Editing a minibinder against a Puccinia helicase domain protein

The target is a helicase ATP-binding domain-containing protein from Puccinia coronata f. sp. avenae.

Target sequence: MGLGKTLTTLALILKTSHQARDFGDSPPPFENTSRCGATLVICPKATLTNWEHEITTHFAKNSIPYSIFYGRGRDRIPKETLKSSMVVLTSYDLIGTSGNPLHTKQNTIESLNMEWYRIVLDEAQ

Starting binder sequence: MSPVERFMFAIAEIGFAKGYPRSSLDLGKFMSLVRKLAKAKDPKKAFKELSAFLREKAKNYPEFKRFLLAEIAKQKKELQ

In silico complex, binder last:
């Protein structure tokens, strides 16, 4: 395979999109928890734009709906938008520094309280 | 990339295939414990804490548990 890990990962995400939707439509395991059919991609801050570029460059328009959960504006993203995404891009900075989110005004990945279909940890390149 | 980071990625990839860690809370706790290990004055104690968390999350998933135990043993050797 001569493709980079990003393209290989995106192809897998696309190929499994039906299973992901079925997972997201399944009943949540706990009250106040939601299932999210999206693949959560965690990568270094510097590579977020590379993932976005790969999606928009190598796949048909709108074939991989995605959200970027990063920056100060991330709280404006409704949970339903994240749940309807195929890919949610974020950085390691948004994964909590403890197992207990503090009283901060902004969401972290922890505070979303979601069960994700798939989580991908991307290496720095 | 550090051995701890490689362990983190291996566990996440295996969990992806077998369904753990899927929850945002479990991912957050996992990362917190990994970061604690990376900065620990007593790495053996921190690694034991991380390993206990992972064994608990894997207890109902025997295929994941098998891979997890093998990877824990490998990383424990790296800390010696």
């Amino acid at each position: 395979m001569g493709l980079g890990k990003t393209l290989t990962t995106l192809a897998l995400i696309l190929k499994t999109s039906h299973q992901a939707r079925d997972f997201g439509d399944s009943p949540p395991p706990f009250e106040n928890t939601s299932r999210c059919g999206a693949t959560l991609v965690i990568c270094p801050k510097a590579t977020l734009t590379n993932w976005e570029h790969e999606i928009t460059t190598h796949f048909a328009k709108n074939s991989i709906p995605y959200s970027i959960f990063y920056g100060r504006g991330r709280d404006r993203i409704p949970k339903e938008t994240l749940k309807s995404s195929m890919v949610v891009l974020t950085s390691y900075d948004l994964i909590g520094t403890s197992g207990n989110p503090l009283h901060t005004k902004q969401n972290t990945i922890e505070s979303l309280n979601m069960e994700w279909y798939r989580i991908v940890l991307d290496e720095a390149q | 990339m550090s051995p701890v980071e490689r362990f983190m990625f291996a566990i996440a990839e295996i969990g992806f295939a077998k369904g753990y860690p899927r929850s945002s809370l479990d991912l957050g706790k996992f990362m917190s414990l990994v970061r604690k290990l990376a900065k620990a004055k007593d790495p053996k104690k921190a690694f034991k804490e991380l390993s206990a968390f992972l064994r608990e999350k894997a207890k109902n998933y025997p295929e994941f548990k098998r891979f997890l135990l093998a990877e824990i043993a490998k990383q424990k050797k790296e800390l010696q």

All structures and binding outcomes here are computed predictions, and none has been tested by experiment.

The first design makes the edit Arg35Ile in the binder's second helix and comes out behind in the prediction. A long, charged side chain becomes a branched hydrophobic one. Neither version has a reliable placement on the target, so contacts cannot explain the loss. The starting sequence remains the working design.

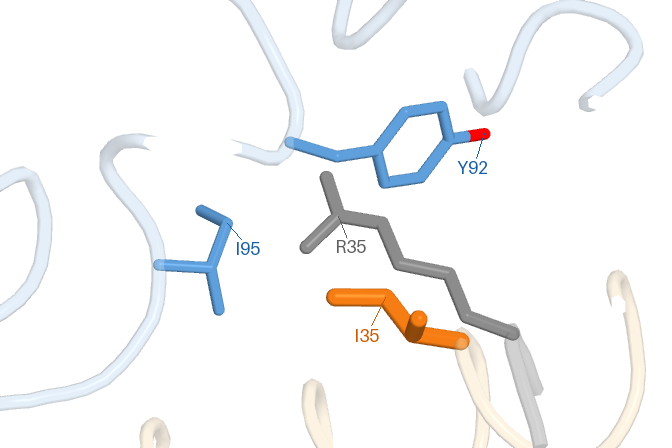
Arg35Ile near target Tyr92 and Ile95, with the old binder laid onto the new pose, the old side chain gray, the new one orange and target residues blue. These views use one predicted model apiece and draw its polar contacts as dashes; a bond that most other predictions lack is treated as absent in the text.

Leu25Val, also in the second helix, leaves predicted affinity about the same. The side chain gets shorter but stays hydrophobic, and the binder's position is still uncertain. The edit is not kept.

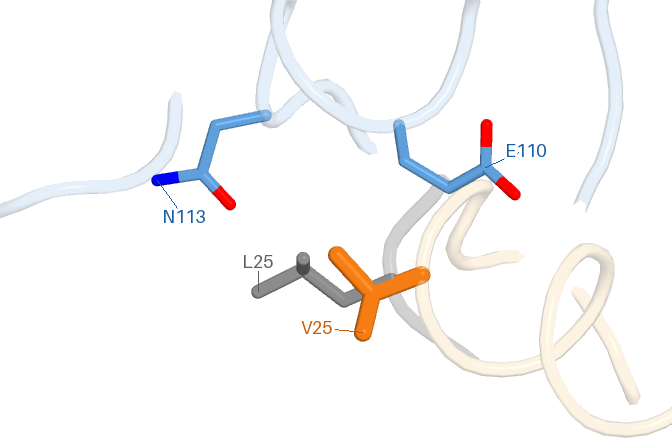
Leu25Val with target Glu110 and Asn113.

Ser24His + Ser32Thr is predicted to weaken binding. Both edits enlarge small polar residues in the second helix, but with no dependable pose before or after, the cost cannot be assigned to either. Both serines stay.

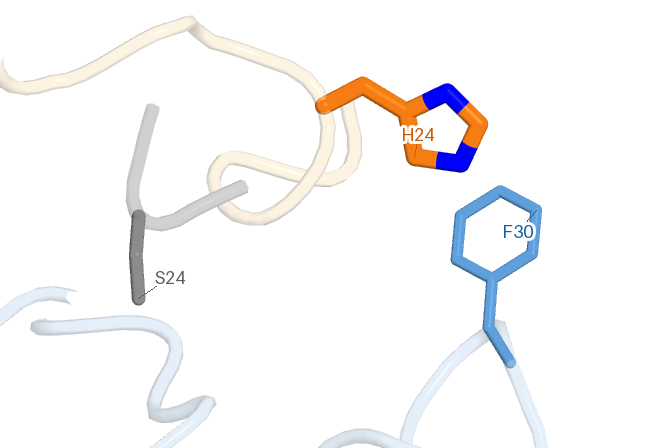
Ser24His near target Phe30, with the old binder laid onto the new pose.

With Phe16Pro, the modelled interaction gets weaker. Proline removes an aromatic ring and a backbone hydrogen bond donor from the first helix, so it may disturb the fold. That is an inference from general chemistry, since neither version docks convincingly. The working design is unchanged.

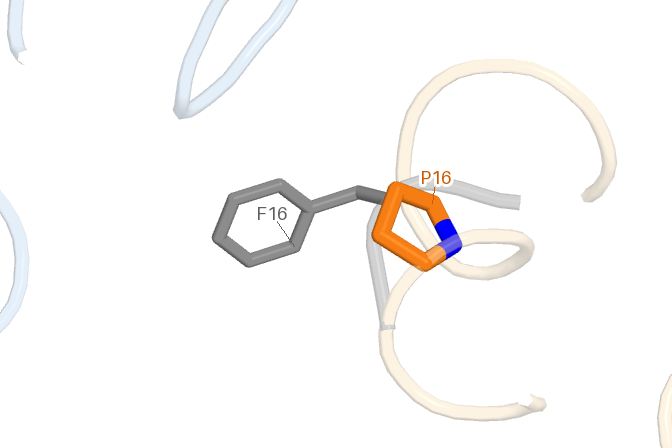
Phe16Pro, with the old binder laid onto the new pose and no target residue close enough to draw.

Leu27Val + Phe47Leu is predicted to stabilize the complex, and the binder now takes up a defined position. Its Val27, in the second helix, rests against target Ile119, while its Leu47, in the third, makes no lasting target contact. Valine may fit this hydrophobic surface better than leucine, or the other edit may help through the binder's own packing. The effects are not separated, and both edits enter the working design.

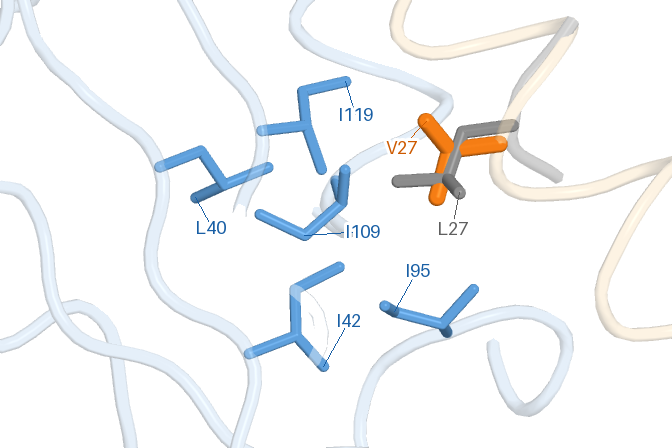
Leu27Val among target Leu40, Ile42, Ile95, Ile109 and Ile119.

Predicted affinity decreases sharply with Val27Ala. Where valine meets target Ile119, alanine offers only a methyl group, and the binder loses its defined placement. The site appears to need more hydrophobic bulk than that, so valine is retained.

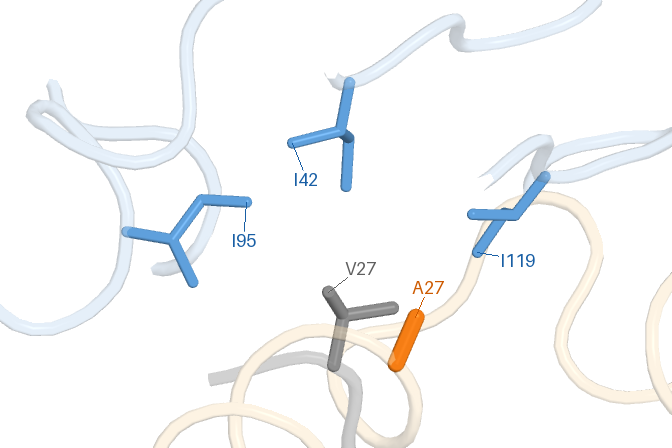
Val27Ala laid onto the earlier pose, with target Ile42, Ile95 and Ile119.

Arg22Tyr, in the loop between the binder's first and second helices, is predicted to destabilize the complex severely. The arginine lies against target Phe23, Glu115 and Trp116, pairs backbone to backbone with Trp116, and hydrogen bonds to the backbone of target Tyr117. With tyrosine, no reliable pose emerges. A rigid ring probably cannot reproduce arginine's flexible reach and hydrogen bond donors, and the edit is dropped.

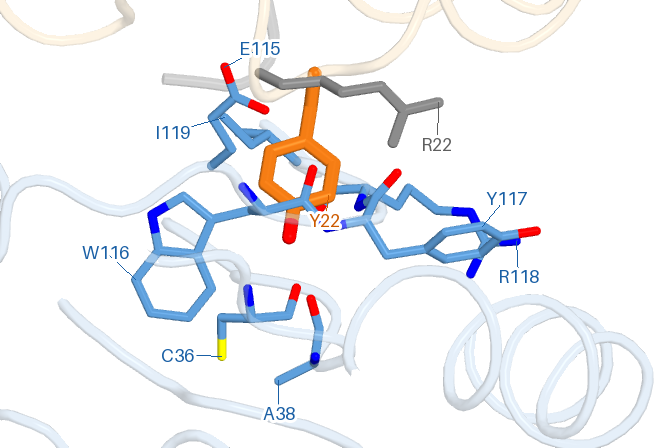
Arg22Tyr laid onto the earlier pose, with target Cys36, Ala38 and Glu115 through Ile119.

Arg22Lys + Gly28Ser comes out far behind in the prediction, and the docking again becomes uncertain. Lysine keeps the positive charge but lacks the guanidinium group that suits bonding to target backbone. Binder Gly28 only grazes target Ile95 and Glu110, and adding a side chain could crowd them. Either edit could be responsible, and neither is kept.

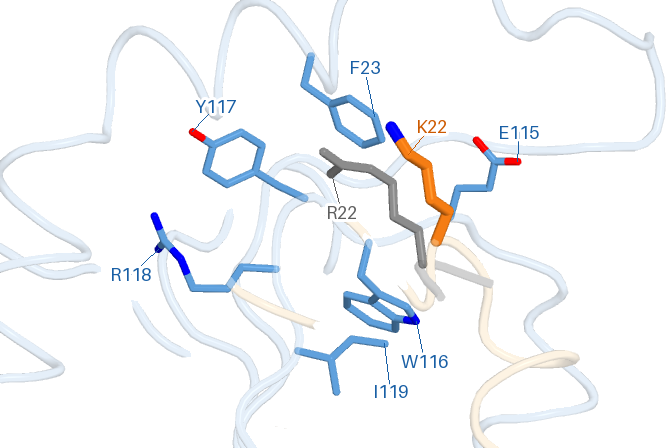
Arg22Lys laid onto the earlier pose, with target Phe23 and Glu115 through Ile119.

Pro21Ile is predicted to strengthen binding greatly. The contacts do not explain why, because both residues merely brush target Ile119. One possibility is that removing proline's backbone constraint lets the loop present the binder's neighboring Arg22 more favorably. The edit joins the working design.

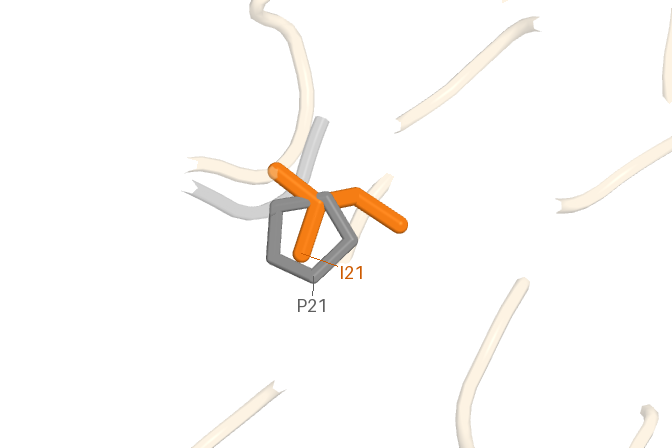
Pro21Ile, with no target residue close enough to draw.

Met1Tyr makes the modelled interaction weaker. The binder's terminal methionine has only glancing contact with target Ala124 and Gln125, whereas tyrosine settles against Gln125. That closer contact does not account for the loss, but it shows that added packing need not improve a design. Methionine stays.

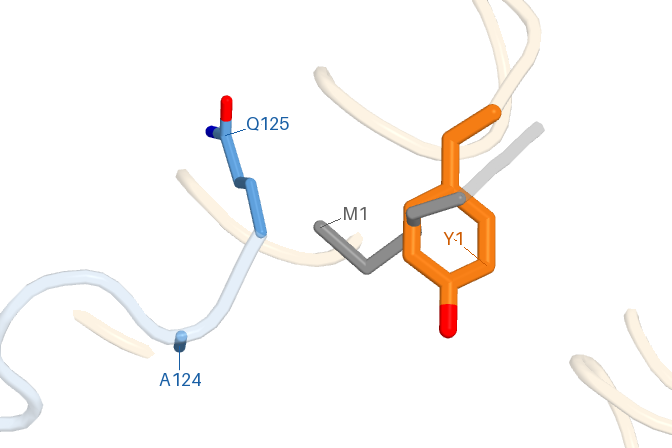
Met1Tyr with target Ala124 and Gln125.

For Phe9Arg + Arg22Leu, predicted affinity decreases steeply and the pose is no longer dependable. Binder Phe9, in the first helix, sits against target Tyr92, Leu121 and Ala124, a largely nonpolar patch that seems ill suited to a charge. Meanwhile, leucine's side chain cannot replace the hydrogen bonds from binder Arg22 to the backbone of target Trp116 and Tyr117. Both changes are plausible causes, and both are discarded.

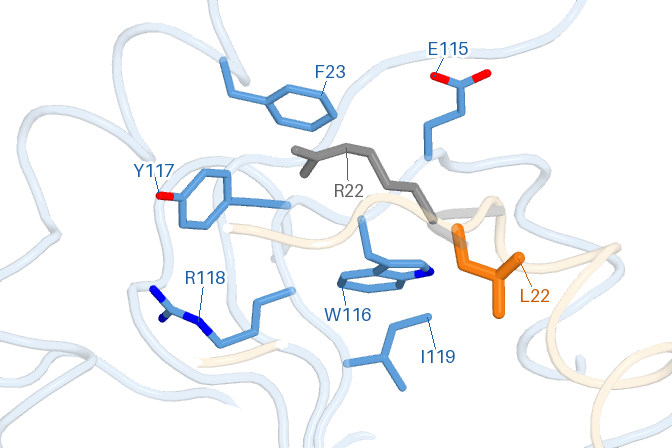
Arg22Leu with target Phe23 and Glu115 through Ile119.

Phe9Tyr + Phe30Lys is predicted to weaken binding greatly. Both binder phenylalanines contact target Leu121, one from the first helix and one from the second, and the variant has no clear placement. Bringing a hydroxyl and a charge to this hydrophobic cluster may be costly, although their separate effects are unknown. The working design keeps both phenylalanines.

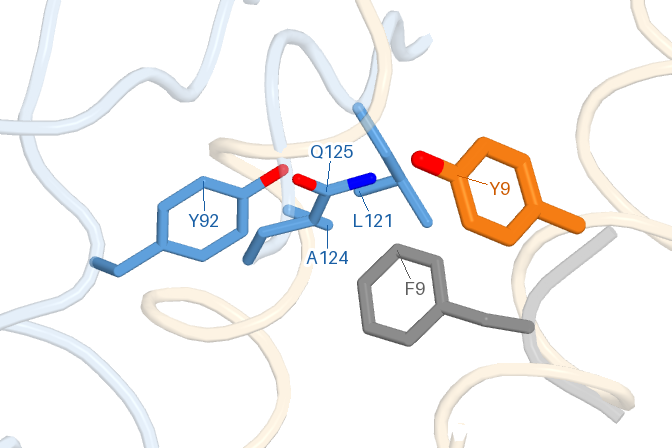
Phe9Tyr laid onto the earlier pose, with target Tyr92, Leu121, Ala124 and Gln125.

Ser24Glu falls far behind in the prediction. The binder's serine nestles against target Ile109 and Glu110 and hydrogen bonds to target Trp116 and the backbone of target Ile109 and Met114. Its own backbone also pairs with Met114. With glutamate, the binder has no settled position. A larger, negative side chain is probably a poor match for a tight site lined with backbone carbonyls, and serine remains.

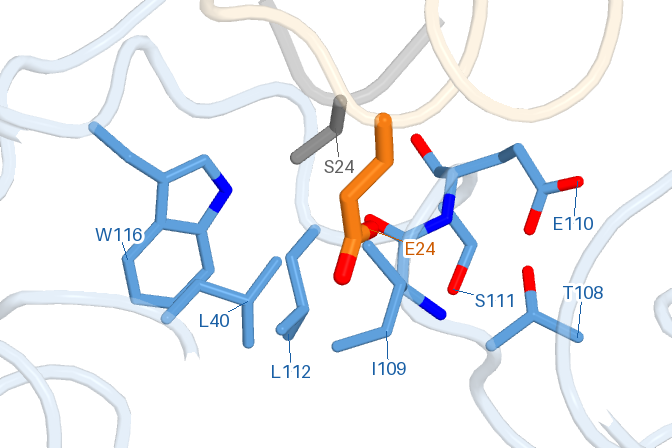
Ser24Glu laid onto the earlier pose, with target Leu40, Thr108 through Leu112, and Trp116.

Ala17Gln, in the first helix, makes no appreciable difference to predicted binding. Glutamine adds contact with target Arg118, while the backbone hydrogen bond to target Ile119 persists. That bond needs no particular side chain, which may explain the tolerance. The edit is not carried forward.

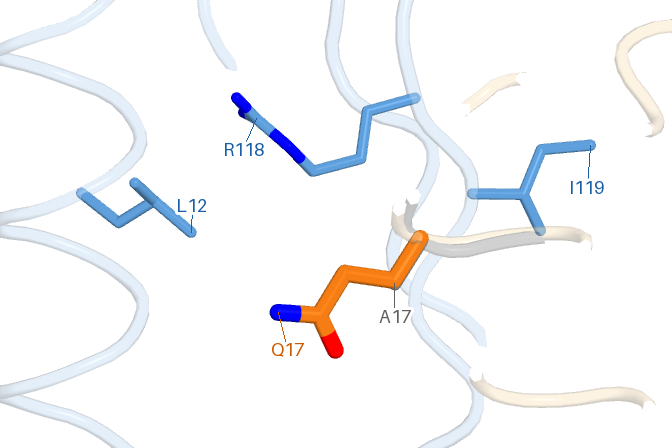
Ala17Gln with target Leu12, Arg118 and Ile119.

With Val27Tyr, the modelled interaction gets much weaker. In the working design, valine contacts target Ile95 and Ile119. Tyrosine keeps Ile95 and reaches target Ile42, Tyr92 and Leu121, but gives up Ile119. Elsewhere, binder Ser24 loses its contact with target Glu110 and its hydrogen bond to target Trp116, and binder Met31 comes away from target Tyr92. The large ring seems to make its contacts at its neighbors' expense. Together with the alanine result, this suggests a narrow size preference, and valine stays.

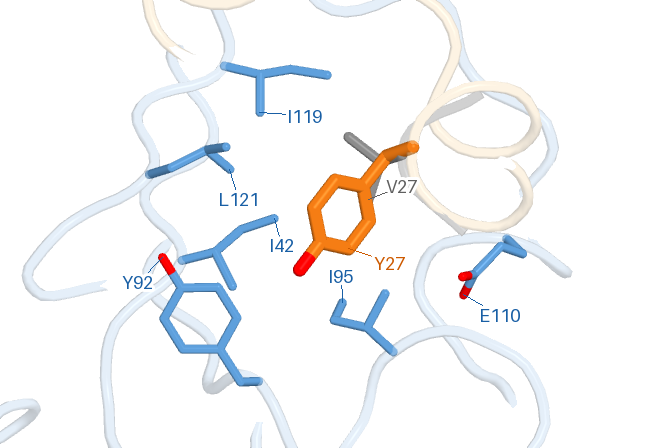
Val27Tyr among target Ile42, Tyr92, Ile95, Glu110, Ile119 and Leu121.

Arg22His is predicted to destabilize the complex strongly. Histidine preserves the backbone pairing with target Trp116 and both touches and hydrogen bonds to target Glu115. However, arginine's contact with target Phe23 and its side chain bonds to the backbone of target Trp116 and Tyr117 disappear, and binder Phe9 leaves target Leu121. As with tyrosine, a ring appears to be a poor substitute for the long arginine side chain, which is retained.

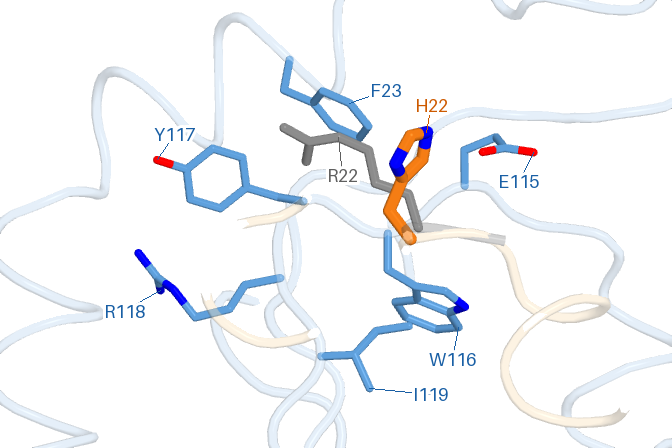
Arg22His with target Phe23 and Glu115 through Ile119.

Predicted affinity increases with Glu13Asp in the first helix. Glutamate leans on target Leu121, whereas the shorter aspartate has no persistent target contact. Binder Ala12 now meets that leucine, and binder Phe9 gains contact with target Asp122 and Glu123. The backbone bond between binder Phe16 and target Ile119 is lost, as is the bond from the side chain of binder Arg22 to the backbone of target Trp116. Drawing a charged group back from the leucine may let the helix seat better overall. The edit is kept.

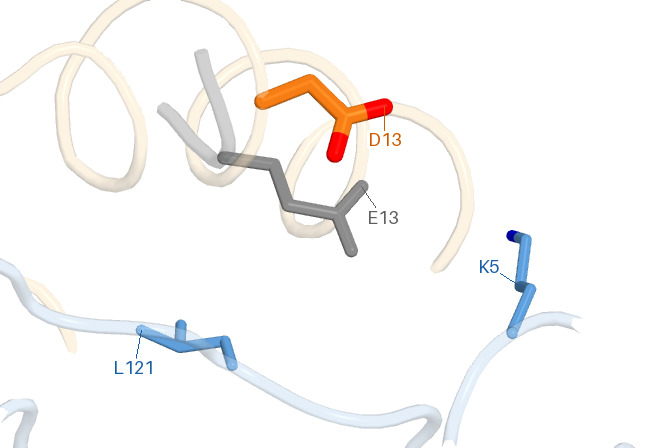
Glu13Asp with target Lys5 and Leu121.

Glu5Leu comes out about level in the prediction. Neither side chain at this position in the first helix makes steady contact with the target, which fits the indifference to losing a charge. The working design keeps glutamate.

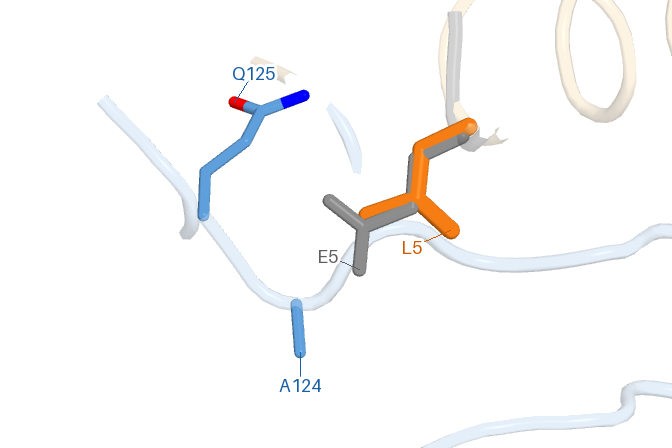
Glu5Leu with target Ala124 and Gln125.

The best design overall carries Glu13Asp + Pro21Ile + Leu27Val + Phe47Leu. It comes out far ahead of the start in the prediction and has a confidently modelled interface.

Final binder sequence: MSPVERFMFAIADIGFAKGYIRSSLDVGKFMSLVRKLAKAKDPKKALKELSAFLREKAKNYPEFKRFLLAEIAKQKKELQ

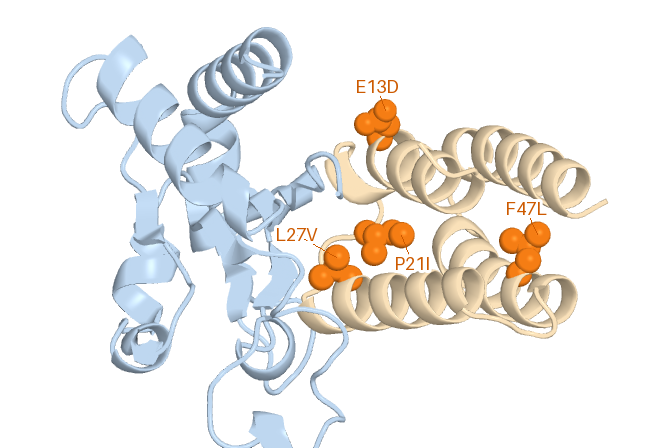
The whole final complex, with the target pale blue, the binder pale orange and the side chains that differ from the start as orange spheres.

The predictions favor a binder that covers the target's strand residues Ile119 and Leu121 with hydrophobic side chains, here the binder's Phe9, Ala12, Phe16, Val27 and Phe30. Binder position 27 does best with a compact, branched residue, with alanine apparently too small and tyrosine too large. Nearby, binder Met31 lies against target Tyr92 and Ile95, and binder Arg35 hydrogen bonds to their backbone, although neither is varied in this pose.

They also favor hydrogen bonds to the target's exposed backbone. On the binder, that means arginine at 22, a small hydroxyl side chain at 24, and backbone pairing at 17, where alanine and glutamine serve about equally. Isoleucine is preferred to proline at 21 and aspartate to glutamate at 13, despite making little direct contact. The changes to avoid, according to the predictions, are rings at 22, a bulky acidic residue at 24 and, on the less certain evidence of paired edits, charged residues at 9 and 30 facing target Leu121.